A nanobody against 7-carboxy-7-deazaguanine synthase

How does a binder grip a surface where greasy side chains sit right beside charges and exposed backbone? It has to cover the hydrocarbon without stranding polar groups away from water. That is the problem at this mostly helical site on 7-carboxy-7-deazaguanine synthase from Bacilli. Every structure and change in binding here comes from computation, with nothing measured at the bench.

The target sequence, possibly just one domain: MVQVDKQANGNSRTAAVDANVKKGASDRPDAKAGVAYPLRHADADPLAIKLPMVEIFETVEGEGTGAGFPTVFVRLFGCNLRCTWCDTKYSYPPEEAERVMTIGEIVEEVRTYRSTRICLTGGEPLLYGDKSAALIEALLTIDRLTDLHIETNGAIDVVPFMERIHSPKVRYIVDYKLPDSGETGKMVVSHLAKLRKQDELKFVIGSVRDFAEAVRVLAQYPTEALPLFSPVWETMPPAKLVQLMLDNGLSGVKLNMQLHKIIWDPAARGV

The starting nanobody: DVQLVESGGGLVQPGGSLRLSCAASESSFKRGFMAWYRQGPGEQRELVAVILEDGITVYADSVKGRFTISRDNAKNMVYLLMSNLRPEDTAVYYCNRGFRRPWGQGTQVTVSS

Co-folded model of the target and the binder:
């Protein structure tokens, strides 16, 4: 187990290049390096591809346009970011992946649930490049599926995935990490103009400074995606966020309450 | 419906200063953020600065420390004070409210020796 977070004393990973060079073993959980993999080729046997996993579970979607609908959540292990307010820190090092599953095994476990909506999430579900794309394509073979939405952190360009995967059932819920996260410098802006009406652009607002930056981003980068503002509960009370949205005339921006935090214990997993 | 009129542009030498103004002709623009944008020759329009209803500001990196946006809600005015101007600041400057509203005529700023 490589302790990337123990290096929180300094972000000194030897090199993303080294992690890419070492990628050859399909059963190795490369997520520990925190380096996104490029999209290159379709794999010869996609159902045999192994991915590190945290959990698969069925509950009610807490966010976005799908909020309130029963959904199967597929949470991959590994993330290329370390946001200060992350509520799924168990999904990357120094924690470990709880399971390693083939894509075939993931699809079969998803088939055991009844919901017609799937959320692919994580850490960072797009971290694994071709493997991530193969998983998305395999999940699309599930006959009952009406919606597959992918929660991604905004530091990985989604355009190559959109070019490979054309199903109208696939939607991208793309974060834009704001200053309180500590990760704004890693955000991809070029894909914002490529997001579609069915996609969502999510901002997690931790302060008035975060709010102002979110407004700047939306003003500077045209997008067809639905903008979502979510409060960081401890530092941006929902009532304050609502007042800021109303005071600044953000009629096209949706308040994104995290229903899970209202329904369940905020620290609970698998809900 | 055009609600905003930009003014205050002109020719200025490098290192100089200008103050741009944005006036609403017949609207209330309470409850809204305001922004300045600019478009250089052959360039896409880009955001310069945002000011929230309560006065909090955000700037493009290219103008931080040199430009100051301000607003006077009683007069329905927004200002852009530009200092230490550079030739690359040459552009037509536009103000706007909210996202993607109709653009005004703008005001030309030319920084040239």
């Amino acid at each position: 187990m490589v302790q990337v977070d123990k290096q929180a004393n300094g972000n000194s990973r030897t090199a993303a290049v080294d992690a890419n060079v070492k990628k050859g073993a399909s059963d190795r959980p490369d997520a520990k390096a925190g380096v996104a993999y490029p999209l290159r080729h379709a794999d010869a046997d996609p159902l045999a591809i192994k991915l590190p996993m945290v959990e698969i579970f069925e509950t009610v979607e807490g966010e976005g346009t799908g909020a309130g609908f029963p959904t199967v959540f597929v949470r991959l292990f590994g993330c290329n970011l370390r946001c200060t307010w992350c509520d799924t820190k168990y999904s990357y090092p120094p924690e470990e992946a709880e399971r390693v599953m083939t894509i075939g095994e993931i699809v079969e476990e998803v088939r055991t649930y009844r919901s017609t909506r799937i959320c692919l999430t994580g850490g960072e579900p797009l971290l694994y490049g071709d493997k991530s794309a193969a998983l998305i394509e395999a999940l699309l073979t599930i006959d009952r599926l009406t919606d597959l939405h992918i929660e991604t952190n905004g530091a990985i360009d989604v355009v190559p995935f959109m070019e490979r995967i054309h199903s109208p059932k696939v939607r991208y819920i793309v974060d834009y990490k704001l200053p309180d996260s500590g990760e704004t410098g890693k955000m991809v802006v070029s894909h914002l103009a490529k997001l579609r009406k069915q996609d969502e652009l999510k901002f997690v607002i931790g302060s008035v400074r975060d709010f102002a930056e979110a407004v700047r981003v939306l003003a500077q980068y045209p997008t067809e995606a639905l903008p979502l503002f979510s409060p960081v509960w401890e530092t941006m009370p929902p009532a304050k966020l609502v007042q800021l949205m109303l005071d600044n005339g953000l009629s096209g921006v949706k308040l994104n309450m995290q229903l899970h935090k209202i329904i369940w214990d905020p620290a609970a997993r698998g809900v | 419906d055009v609600q905003l009129v930009e003014s205050g542009g002109g020719l200025v030498q490098p290192g100089g200063s200008l103050r741009l103004s944005c006036a609403a002709s017949e609207s209330s623009f309470k409850r809204g953020f305001m922004a300045w944008y600019r478009q250089g020759p052959g360039e896409q329009r880009e955001l310069v600065a945002v000011i929230l209803e309560d006065g909090i500001t955000v700037y493009a990196d290219s103008v931080k420390g040199r430009f100051t946006i301000s607003r006077d809600n009683a007069k329905n005015m927004v200002y852009l004070l530009m200092s230490n101007l550079r030739p690359e600041d040459t552009a037509v400057y536009y103000c706007n409210r909210g996202f993607r509203r109709p653009w005004g005529q703008g005001t030309q700023v030319t920084v040239s020796s």

Numbering is sequential along each chain, with no antibody scheme. In each round, a script mutates the best design so far, which we call the reference. Mutations are always in the binder, and come in pairs.

Round 1. We begin in CDR2 with V50→E and E53→H. V50 rests against target R216, while E53 lies against the like-charged target D247 and makes a backbone hydrogen bond to N248. With these mutations, predicted affinity drops sharply. No reliable pose emerges. A glutamate near an arginine sounds attractive, but burying its charge may cost more than pairing repays, and H53 could also be responsible.

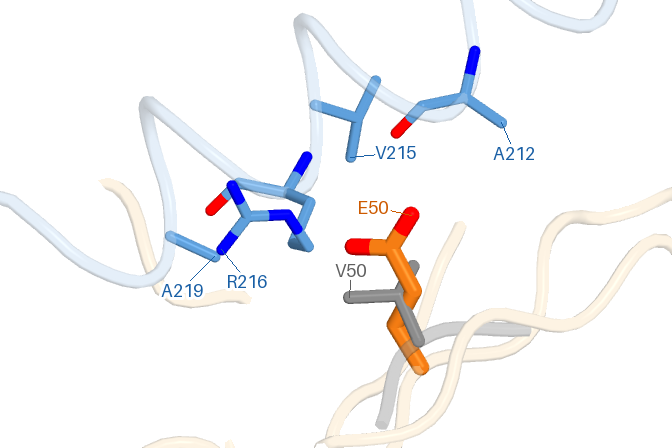
V50→E near target V215 and R216, with the old side chain gray, the new one orange and target residues blue. Here and below, any dashes link polar atoms that lie close in one sampled model; the discussion ignores those that don't recur across predictions.

Round 2. Next come R31→N and F33→R in CDR1. R31 forms a salt bridge with target D247, and F33 covers target V215 and L250, its backbone bonded to that of N248. Relative to the reference, modelled binding deteriorates badly. The complex cannot be placed with confidence. Plausibly, a charge is a poor substitute for a ring on that nonpolar patch, though the salt bridging arginine goes too.

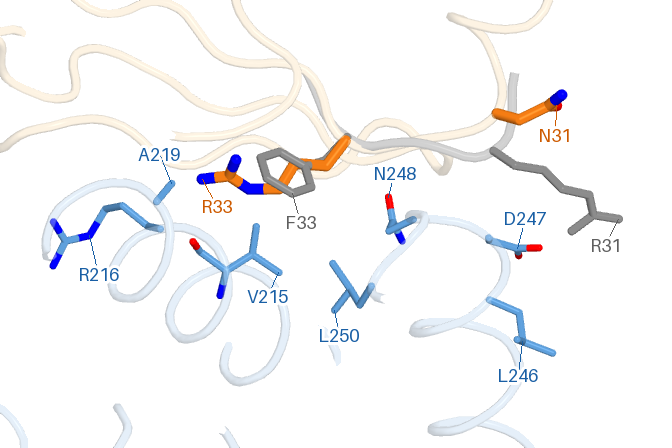
F33→R and R31→N, laid onto the reference pose, near target V215, D247 and L250.

Round 3. Now take L52→F and I56→L in CDR2. L52 nestles among target F211, A212, V215 and N248, and I56 touches target V208. What happens to predicted binding is that it falls steeply. F52 keeps the same neighbors, but L56 only grazes V208 and A212. Binder V50 loses R216, while binder F99 gains V215. The larger ring may be shifting the fit, or the weaker contact at 56 may matter.

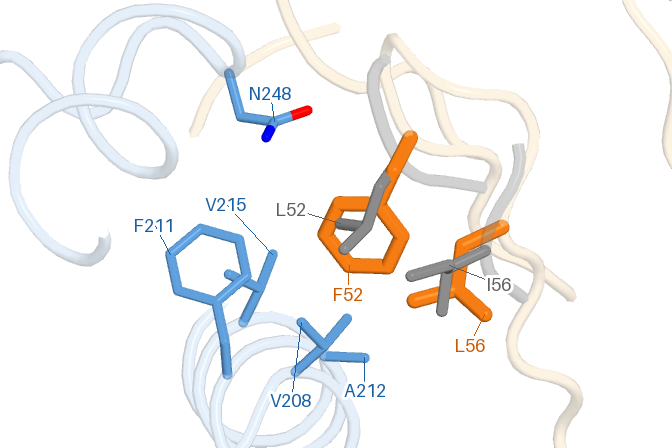
L52→F and I56→L with target V208, F211, A212 and V215.

Round 4. Here we have G32→N and L52→R. G32, in CDR1, bonds backbone to backbone with target D247, and L52 occupies the hollow by target F211. This variant's affinity is estimated to be far below the reference's. There is no dependable pose to inspect, but arginine's length and charge seem ill suited to that largely nonpolar spot.

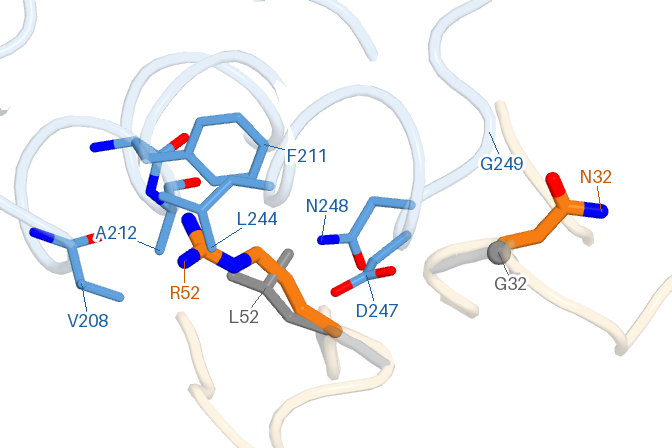
L52→R and G32→N, laid onto the reference pose, near target F211, A212 and D247.

Round 5. Consider R31→Y and F33→H, replacing the partner of target D247 and the ring over target V215 and L250. With this pair, affinity will probably decrease a great deal. Y31 merely brushes D247, N248 and G249. H33 retains V215 and the backbone bond, and adds a hydrogen bond to the N248 backbone, but lets go of L250. Apparently the added bond cannot offset the lost salt bridge and nonpolar cover.

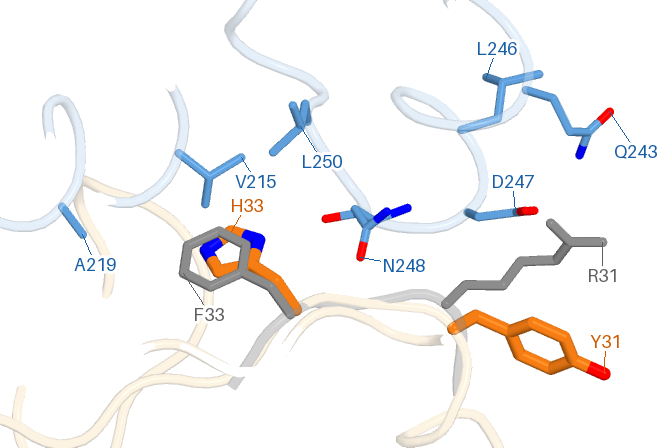
F33→H and R31→Y near target V215, D247, N248 and L250.

Round 6. We pair F33→W with F99→Q. F33 covers target V215 and L250, and F99, in CDR3, lies on target L218, A219 and L250. Against the reference, computed binding is about unchanged, so neither is kept. W33 meets V215, A219 and N248, while Q99 hydrogen bonds to the A219 and Q220 backbone and touches P222. Binder Y37 also bonds to the A219 backbone, and binder R100 gains a salt bridge with target E224. New polar contacts may be balancing lost hydrophobic ones.

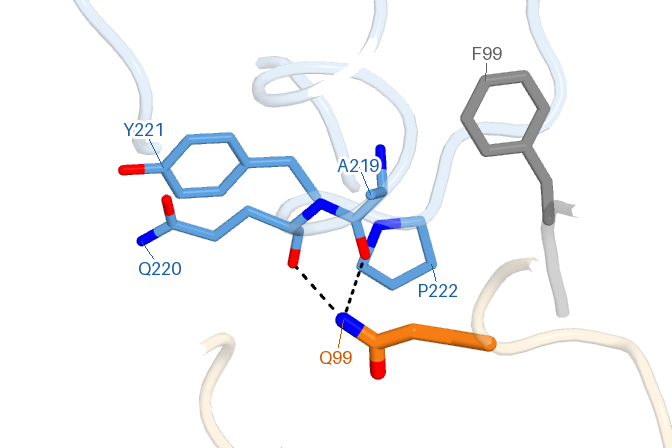
F99→Q, with the old binder laid onto the new pose, near target A219, Q220 and P222.

Round 7. F33→W returns, replacing the ring on target V215 and L250, this time with V58→H. V58, in CDR2, sits against target A212 and R216. Predicted binding goes down a long way. W33 touches V215 and A219, and H58 keeps the valine's neighbors while hydrogen bonding to the A212 backbone. Since W33 was tolerated before, suspicion falls on histidine's bulk, although Q99 may have been compensating then.

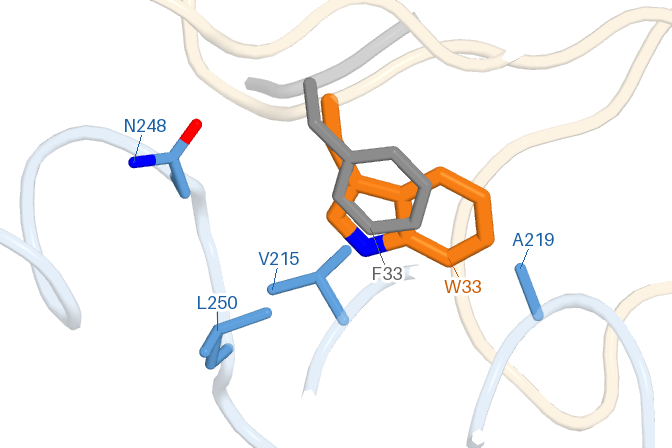
F33→W with target V215, A219, N248 and L250.

Round 8. The mutations are D54→N and I56→V, both in CDR2. D54 has no steady partner, and I56 touches target V208. The variant's estimated affinity is higher than the reference's, and it becomes the new reference. V56 still meets V208, and N54 skims V208 and L244. Binder R31 actually loses its salt bridge, and binder Y37 its contact with A219. The contacts don't explain the gain, though shedding a negative charge near a nonpolar surface might help.

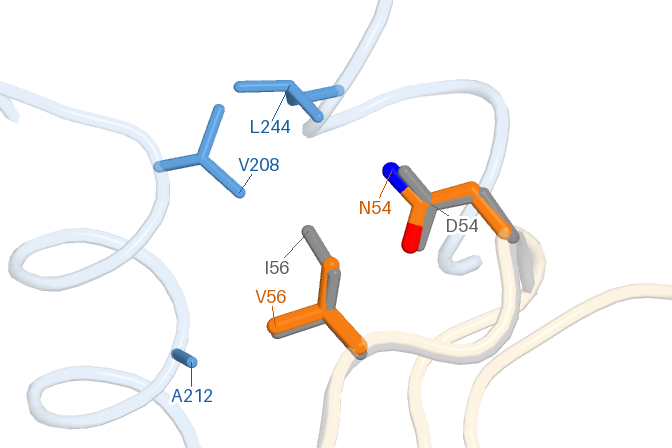
I56→V and D54→N near target V208, A212 and L244.

Round 9. On that background we try G32→R and V58→A. G32 bonds to the backbone of target D247, and V58 contacts target A212 and R216. With these changes, affinity is expected to increase, and both carry forward into the reference. Each new residue keeps its predecessor's contacts, and R32 shows no salt bridge. Binder F33 gains side chain contact and a backbone bond with N248, and binder V50 reaches V215. Perhaps a smaller residue at 58 lets the surfaces settle closer, but we cannot assign the credit.

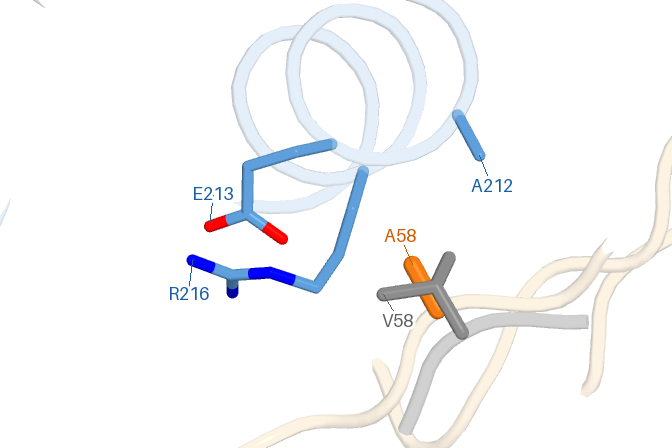
V58→A beside target A212, E213 and R216.

Round 10. Now for E53→L and F99→K. E53 lies by target D247 and N248, and F99 covers target L218, A219 and L250. Relative to the reference, predicted binding deteriorates. L53 keeps the D247 contact and the backbone bond to N248, without the like charge. K99 touches only P222, and binder Y37 gains a bond to the A219 backbone. Uncovering the nonpolar patch probably outweighs any relief from repulsion.

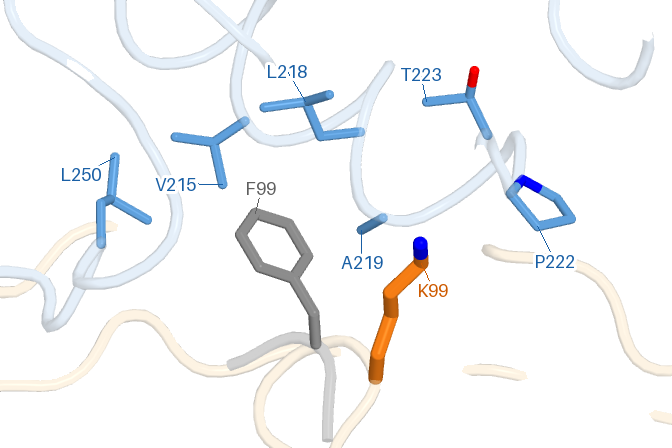
F99→K near target L218, A219, P222 and L250.

Round 11. Take R31→A and F33→G. In this reference, R31 bonds backbone to backbone with target G249, and F33 lies against target V215, N248 and L250. Modelled binding goes down drastically, leaving no trustworthy pose. Backbone bonds remain possible in principle, but glycine presumably leaves a cavity and loosens the loop that presents them.

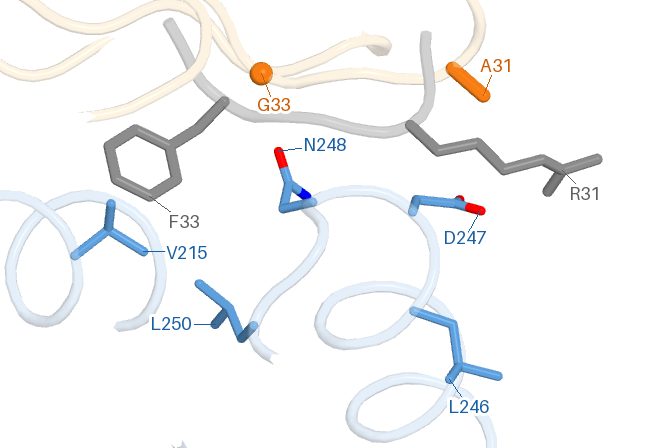
R31→A and F33→G near target V215, D247, N248 and L250.

Round 12. We turn to E53→Y and Y59→Q in CDR2. E53 neighbors target D247 and bonds to N248, while Y59 only skims target R216. Affinity is estimated to be close to that of the reference, which stays. Y53 keeps the backbone bond but leaves D247, Q59 skims R216, and binder R31 regains its salt bridge with D247. Tidier electrostatics seem to buy little here.

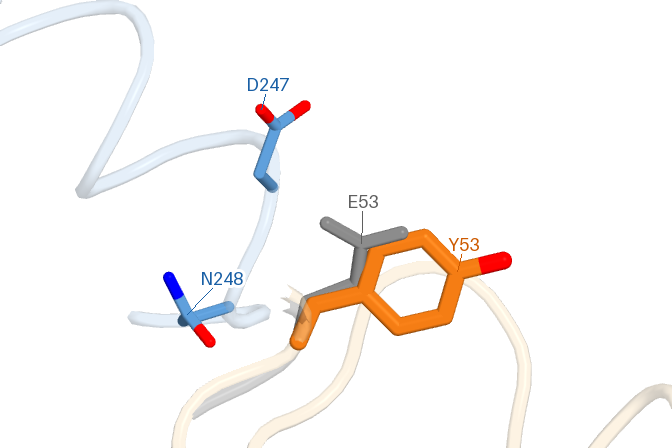
E53→Y beside target D247 and N248.

Round 13. The pair is R31→Y and L52→E. R31 holds the backbone of target G249, and L52 sits among target F211, A212, V215 and N248. With these substitutions, affinity will probably decrease severely. No convincing pose is found. Burying a carboxylate there is likely costly, though Y31 also featured in an earlier predicted loss.

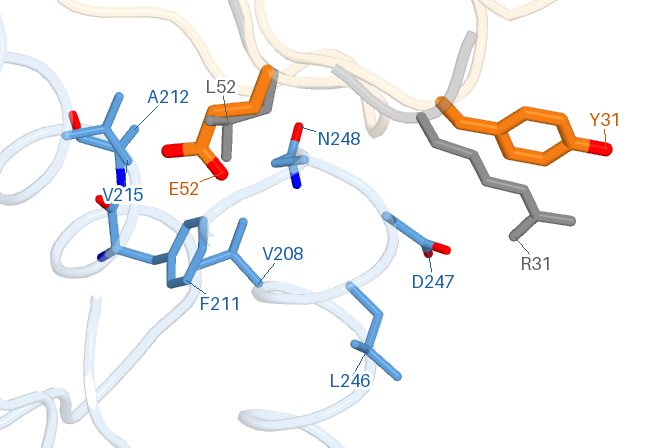
L52→E and R31→Y, laid onto the reference pose, near target F211, V215 and D247.

Round 14. Here are V50→I and L52→Y. V50 touches target V215 and R216, and L52 adjoins target F211 and V215. Compared with the reference, computed binding is far weaker. The pose is uncertain, but both side chains grow beside the same helix, so crowding is a reasonable guess.

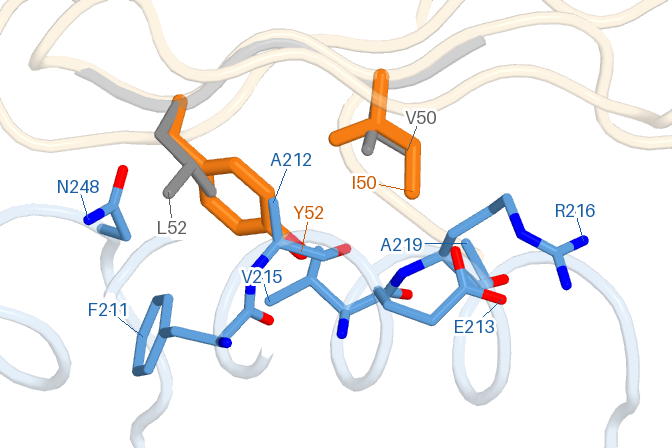
L52→Y and V50→I, laid onto the reference pose, near target F211, V215 and R216.

Round 15. Consider R31→I and F99→V. R31 bonds to the backbone of target G249, and F99 spans target L218, A219 and L250. Predicted binding goes down heavily. I31 only grazes D247, and V99 finds no steady partner. Binder R32 and F33 lose their backbone bonds, and binder V50 loses V215. Valine may be too short to reach, while isoleucine's branching may disturb CDR1.

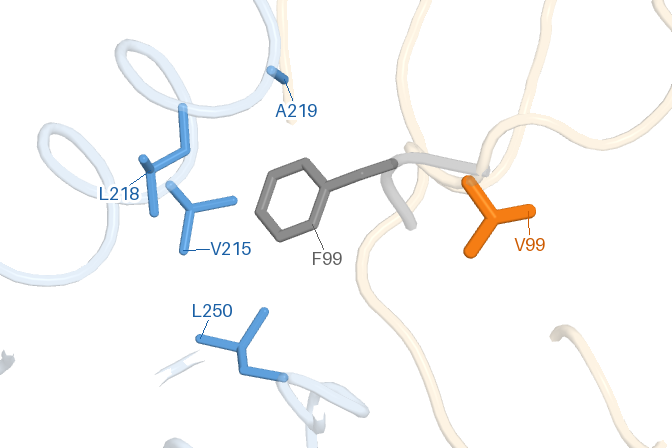
F99→V near target V215, L218, A219 and L250.

The best design overall comes from round 9 and carries G32→R, D54→N, I56→V and V58→A. Its modelled interface is confident, and its predicted binding is far better than at the start.

Its sequence: DVQLVESGGGLVQPGGSLRLSCAASESSFKRRFMAWYRQGPGEQRELVAVILENGVTAYADSVKGRFTISRDNAKNMVYLLMSNLRPEDTAVYYCNRGFRRPWGQGTQVTVSS

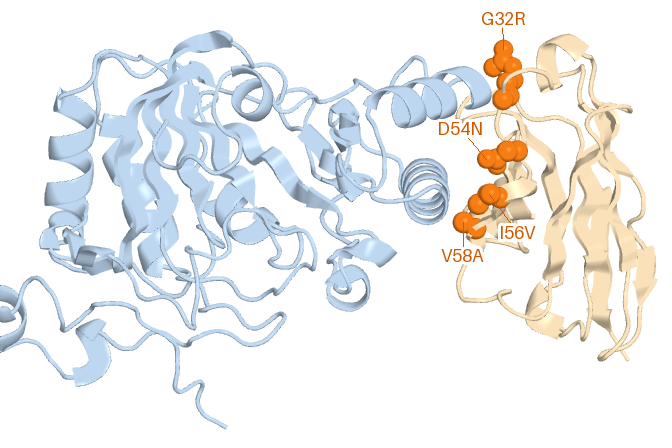
The final complex, with the target pale blue, the binder pale orange and side chains that differ from the start as orange spheres.

So what does this target want? Remembering that no mutation is tested alone, the predictions favor a close, nonpolar fit along its helix. That means binder L52 by target F211 and V215, F33 over V215 and L250, and F99 over L218, A219 and L250, although W33 with Q99 does about as well. They favor compact side chains at binder 50, 56 and 58, alongside framework L47, and neutral N54.

At the polar edge, the favored design bonds the backbone of binder 31 to 33 to that of target D247 to G249. Its R31 makes no salt bridge, yet every variant replacing it fares much worse. Binder 53 appears more forgiving. The predictions argue against charge or extra bulk at 50 and 52, against glycine, histidine or arginine at 33, and against valine or lysine at 99.